# Shaping a nanobody interface against a DUF6894 family protein

A surface that mixes hydrophobic and charged side chains poses a chemical problem: a binder must cover the former without stripping water from the latter and leaving them unpaired. The DUF6894 family protein of *Pararhizobium haloflavum* presented such a site to a nanobody. All structures and binding effects described here were computed rather than measured.

Target sequence: MPIYYFDTIEDTELFPDDEGVELQHADEAEAMARHALADLIRERLLDNHLGSLVIEIRDEQDEPLARFVLTSARVGFNRT

Starting nanobody: EVQLVESGGGLVQPGGSLRLSCAASGSIRRIIYSAWYRQAPGKGRELVAGISSDGETYYADSVKGRFTISRDNAKNTLYLQMNSLRPEDTAVYYCAFLGFKGSGLTFSLYWGQGTLVTVSS

This is the structural model for those sequences.
């Protein structure tokens, strides 16, 4: 059964996954990455923490399969 | 530390039902995915069913329509309802939880010790 690794990058800080998860298909790994990213962005927005969130999926051969990127920012506008 | 404890295994006749439970003690920050795996004697471990944090479920083809995965988030308890059991369902069943380790953003997979299910006449 294939093993997938989920690395998280918050701004410039890397949180590598050294354990991996046994999953039947890559589609499951991608769905998990999207769910995790959605949960993380919710927490960061509620905590007024803007920036970059990335989850990258690697296989057993250390090959990147997919990267999900979210960036959040506050853009101010003049009120005149 | 996190400990997962499975229960509900046992001996059952073909066509019977069992309900497996998996309770988590300790804290796993942000449980993203929970699943049941099984390992038959002399075979590799295989995914049986999984459930995401938003309730989306996944099933192996061999159990689709017979097994139902569910989770009680308030109790951090994972369930597997197994109906119409067959001899080929005989295996040790393991629960697994995927979450973040400690206060960081490192993914970690937590495993139970397993509960034996035997289906025989």

Numbering is sequential along each chain rather than by an antibody scheme. Residues belong to the nanobody unless assigned to the target. Each mutant was made from, and compared with, the best design so far.

## 1. L105I+F107Q

This mutant was predicted to be a far worse binder and was discarded. In CDR3, Leu105 had lain against target Thr8, Glu10 and Phe15, with a backbone hydrogen bond to that threonine, while Phe107 met target Phe6, Ala36 and Ile55. The mutant could not be placed reliably. Branching near the backbone, or a polar amide in a hydrophobic patch, may have been responsible.

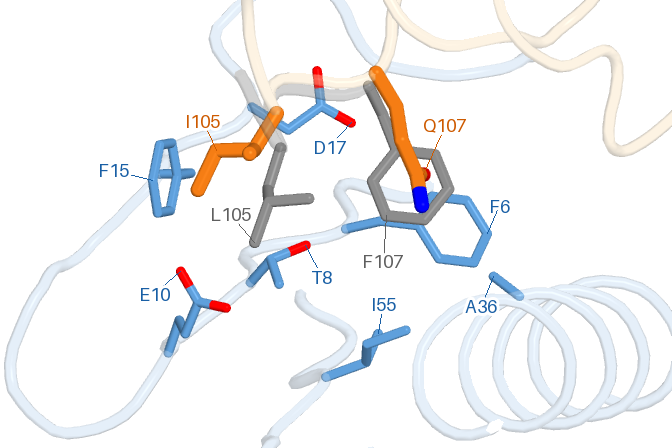
L105I+F107Q laid onto the earlier pose, with old side chains gray, new ones orange, and target residues, including Phe6, Thr8 and Phe15, blue. The close-ups each come from a single predicted structure, whose polar contacts are dashed; the text counts only contacts that most of the models share.

## 2. R29H

R29H was judged neutral for predicted binding and was not kept. Arg29 in CDR1 had formed a salt bridge with target Glu43, whereas histidine found no lasting partner, suggesting that the bridge contributed little.

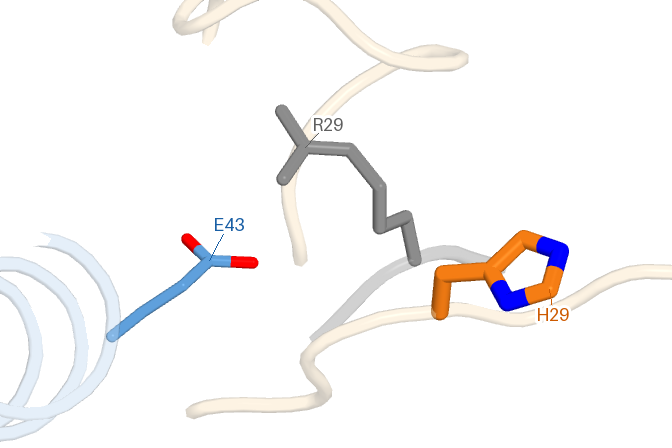
R29H beside target Glu43.

## 3. Y58F+T106A

Y58F+T106A brought a large predicted enhancement and was carried forward. The nanobody shifted, and CDR2 residue 58, now without its hydroxyl, moved from target Glu28 to target His35. Tyr33 also reached that histidine, while Ile32 and Ser53 engaged target Asp39. Residue 106 remained peripheral. Repositioning along the helix plausibly explained the gain, although neither mutation was tested alone.

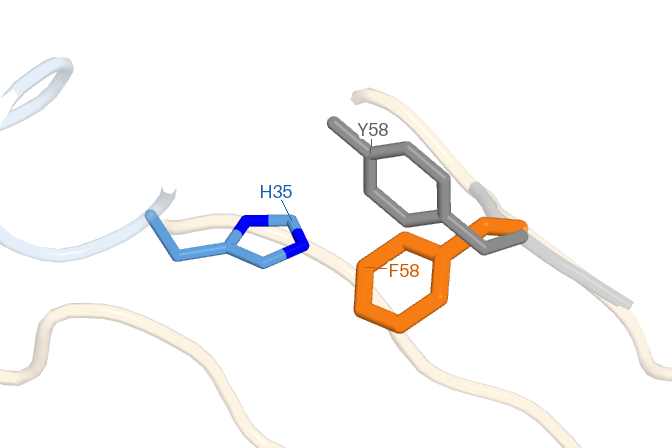
Y58F beside target His35, with the old binder laid onto the new pose.

## 4. F100W

On this prediction, F100W made binding stronger, and it was retained. Phe100 in CDR3 had contacted target Leu40; tryptophan also covered target Ala36 and hydrogen-bonded to target Asp39. The indole, a broad ring bearing an NH donor, appeared to suit this mixed surface, despite the loss of a salt bridge between Lys101 and target Asp17.

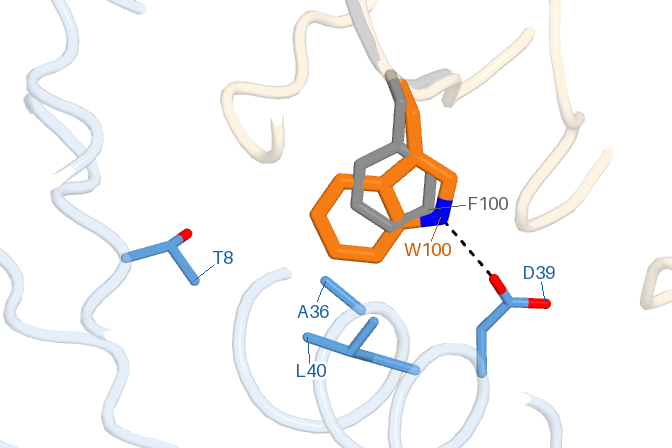
F100W among target Thr8, Ala36, Asp39 and Leu40.

## 5. S34M+D54S+A106T

The model indicated that these mutations strengthened the interface, and all were kept. The restored Thr106 rested on target Phe15, which alanine had only grazed. Residue 34 still had no persistent contact, and residue 54 still only brushed target Arg42, so the contacts explained the gain incompletely.

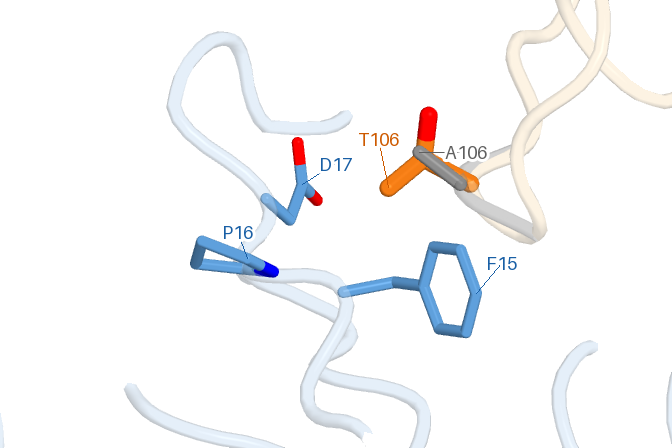
A106T near target Phe15, Pro16 and Asp17.

## 6. I32T+S54Q+W100Y

This mutant was computed to be a much poorer binder and was rejected. Ile32 in CDR1 had spanned target His35, Ala36 and Asp39, but threonine reached only the alanine. Tyr100 kept target Leu40 while losing target Ala36 and the hydrogen bond to target Asp39. Gln54 stayed marginal, so thinner coverage of the helix was the likely cause.

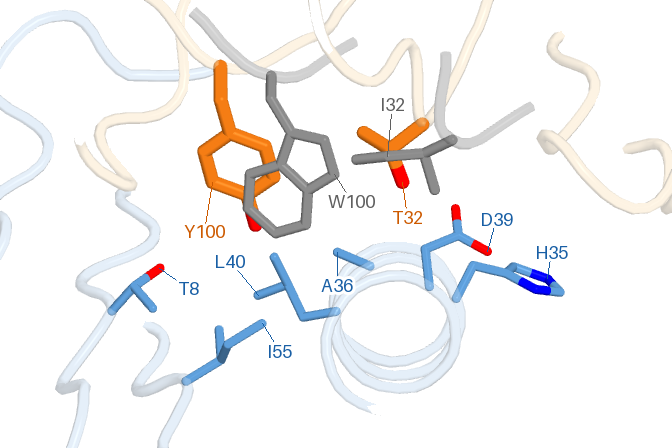
W100Y and I32T near target His35, Ala36, Asp39 and Leu40.

## 7. S53R+G104R+S108F

This combination counted as a heavy loss for predicted binding and was dropped. Arg53 replaced serine's hydrogen bond to target Asp39 with a salt bridge, Arg104 hydrogen-bonded to the backbone of target Pro16, and Phe108 found no stable partner. Meanwhile, Leu105 left target Leu40 and Phe107 left target Met32. The new polar contacts may not have repaid the disturbed packing.

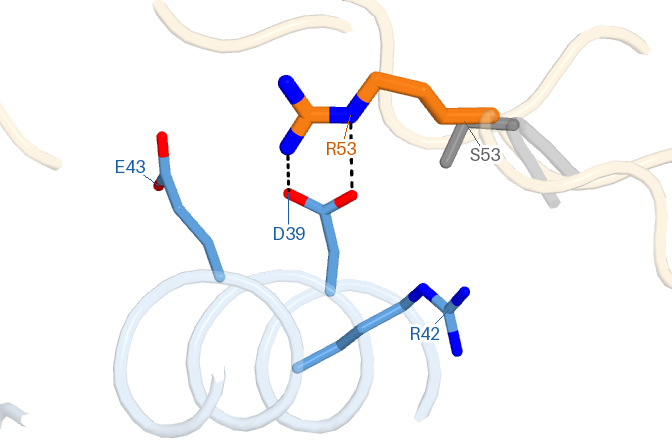
S53R near target Asp39, Arg42 and Glu43.

## 8. R30L+F58Y+K101E

Severe predicted impairment followed these mutations, which were not adopted. The nanobody shifted, with Tyr58 leaving target His35 for target Met1, Gln24 and Glu28. Ile32 and Tyr33 also lost the histidine, although Leu30 reached target Asp39. Glu101 forfeited lysine's salt bridge to target Glu19. Both the charge reversal and the restored hydroxyl, which could favor the earlier orientation, were plausible causes.

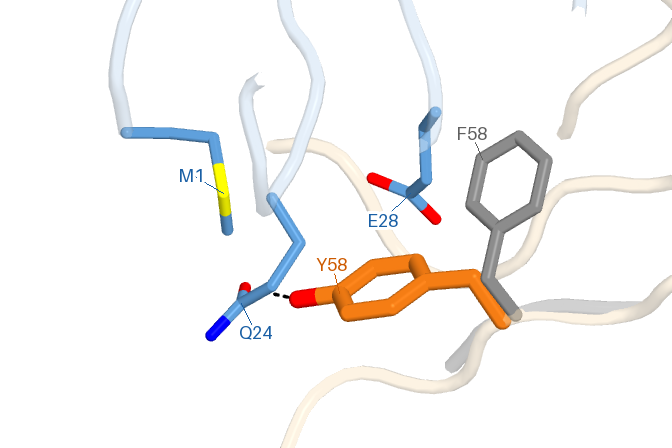
F58Y near target Met1, Gln24 and Glu28, with the old binder laid onto the new pose.

## 9. I32Y+S54W+L98M

These mutations were expected to make binding far weaker and were set aside. Tyr32 kept isoleucine's partners, Trp54 covered target Ala38, Asp39 and Arg42, and Met98 added target His35. However, Ser53 lost its hydrogen bond to target Asp39, and Thr106 lost target Phe15. The extra bulk may have disrupted a better fit.

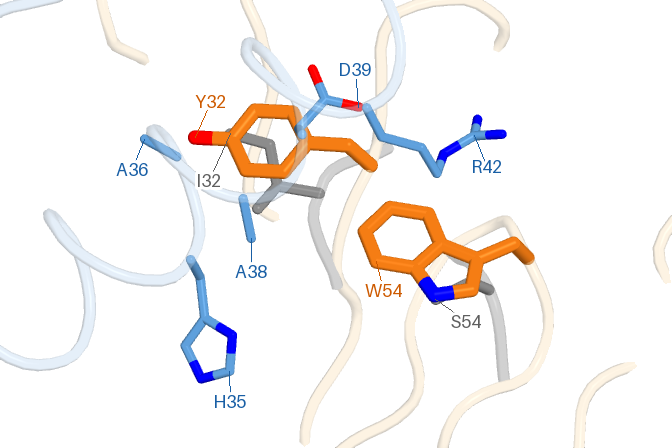
I32Y and S54W near target His35, Ala38, Asp39 and Arg42.

## 10. R30E+Y33W+F58L

In the model, this mutant weakened the interface, and it was discarded. Residue 30, previously unengaged, now placed a negative charge near target Asp39 and Glu43. Trp33 preserved contact with target His35, but Leu58 did not. Repulsion and lost aromatic packing could each have contributed.

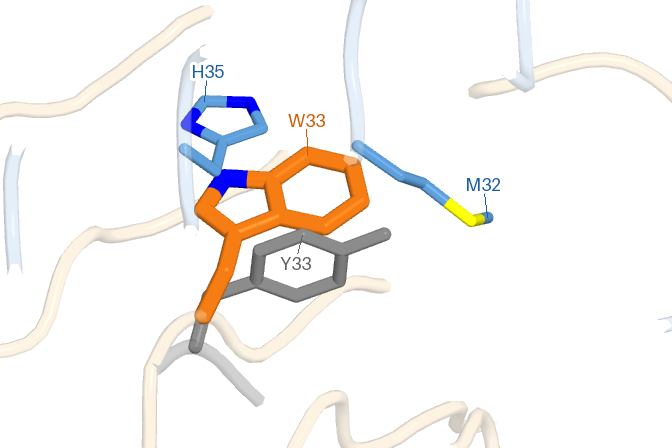
Y33W beside target Met32 and His35.

## 11. S53E+L105V+T106W

This mutant was predicted to bind far worse and was rejected. No dependable binding geometry emerged. Glutamate may have repelled target Asp39, serine's former partner, while the shorter Val105 and bulky Trp106 may have fitted poorly around target Phe15.

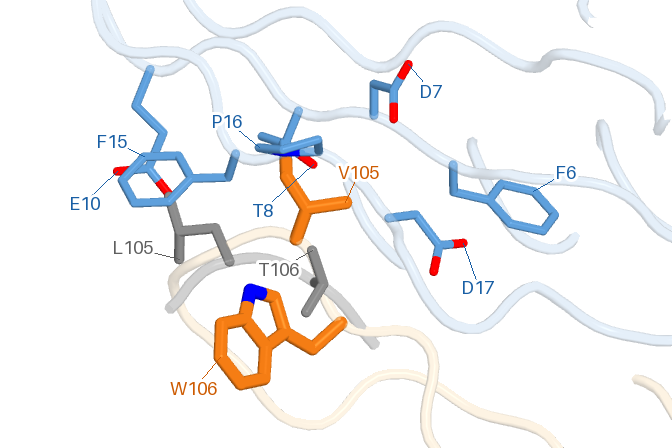
L105V and T106W near target Thr8, Glu10, Phe15 and Pro16.

## 12. F58W+T106G+F107P

This set was a major setback for predicted binding and was not kept. Its placement was uncertain. The replaced side chains had all packed against the target, and proline in particular removed the ring that met target Phe6, Met32 and Ala36. Adjacent glycine and proline could also have reshaped CDR3.

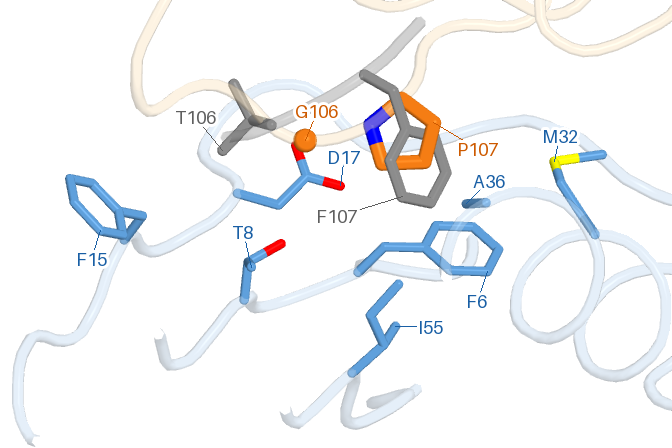
F107P and T106G near target Phe6, Phe15, Met32 and Ala36.

## 13. W100F+L105T+F107I

These mutations produced a large computed impairment and were abandoned. The complex again lacked a credible arrangement. Phenylalanine could not donate tryptophan's hydrogen bond to target Asp39, and smaller, β-branched residues at 105 and 107 probably filled the space between target strands and helix less well.

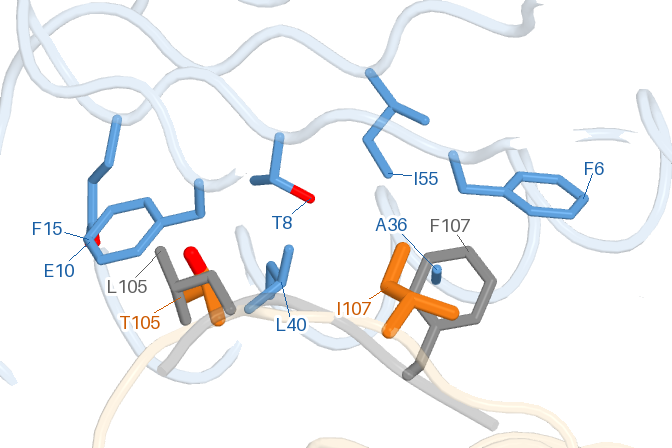
L105T and F107I near target Phe6, Thr8, Phe15 and Leu40.

## 14. R29S+G99K+G102D

By prediction, this combination made binding stronger, and it was carried forward. None of these positions held a consistent target contact before or after, so contacts did not explain the result. Replacing the glycines might have restrained CDR3.

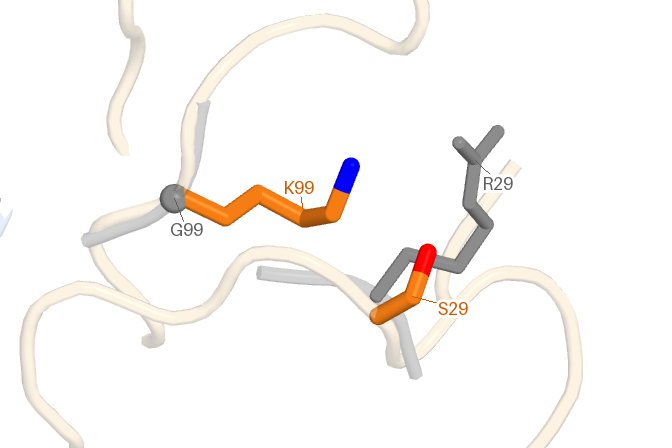
R29S and G99K, with no target residue close enough to draw.

## 15. L98F+L105W

The modelled interface was weakened by L98F+L105W, which was not retained. Phe98 added target Ala36, and Trp105 kept its backbone hydrogen bond while reaching target Glu43 and Arg44 and hydrogen-bonding to target Glu10. Phe107, however, lost target Met32, hinting that the larger rings crowded their neighbor.

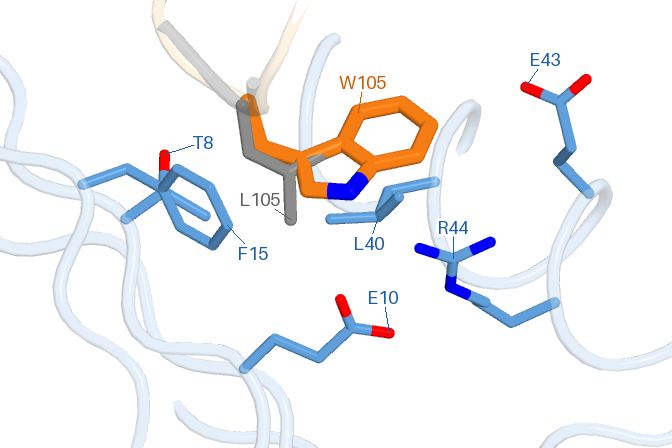
L105W among target Thr8, Glu10, Phe15, Leu40, Glu43 and Arg44.

## 16. T106Y

The T106Y mutant was predicted to bind about as well as the best design so far and was not adopted. Tyrosine kept target Phe15 and added target Pro16, suggesting that this position tolerated a ring without profiting from it.

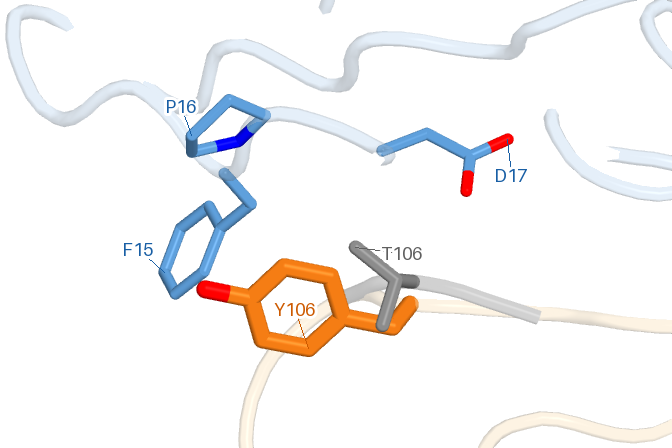
T106Y near target Phe15, Pro16 and Asp17.

## 17. I32T

I32T was judged a loss for predicted binding, and isoleucine stayed. Threonine retained target Ala36 and Asp39 but lost target His35, and Trp100 no longer hydrogen-bonded to target Asp39. A new salt bridge from Arg30 to target Glu43 did not compensate. Isoleucine's larger nonpolar surface apparently supported both its own packing and its neighbors'.

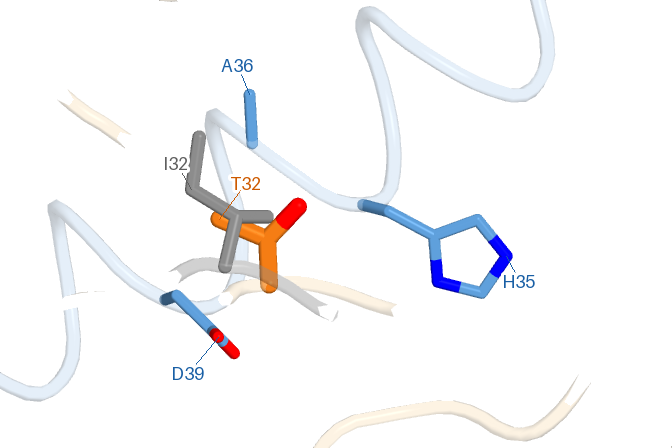
I32T beside target His35, Ala36 and Asp39.

## What the predictions favored

The best design was mutant 14, which carried R29S+S34M+D54S+Y58F+G99K+F100W+G102D and was predicted to bind far better than the starting nanobody.

Final sequence: EVQLVESGGGLVQPGGSLRLSCAASGSISRIIYMAWYRQAPGKGRELVAGISSSGETFYADSVKGRFTISRDNAKNTLYLQMNSLRPEDTAVYYCAFLKWKDSGLTFSLYWGQGTLVTVSS

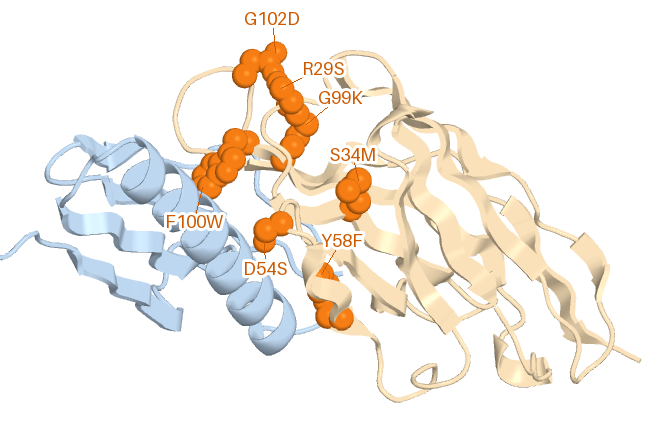
The final complex, with the target pale blue, the binder pale orange and side chains differing from the start as orange spheres.

Along the target helix, the predictions favored nonpolar Ile32, aromatic Tyr33 and Phe58 around target His35, and hydrogen bonds from Ser53 and Trp100 to target Asp39. Between helix and strands, they favored hydrophobic Leu105 and Phe107, supported by Leu98 and Leu109 on target Met32 and by Lys101 paired with target Glu19. Position 106 accepted threonine or tyrosine. The preferences for Ile32 and Trp100 rested on single mutations; the others were inferred from combined mutations or contacts alone.

The predictions disfavored combinations that replaced Leu105, Phe107 or Phe58, brought acidic residues near target Asp39 and Glu43, or added bulk at several interface positions at once. Additional contacts tended not to help when they displaced existing packing.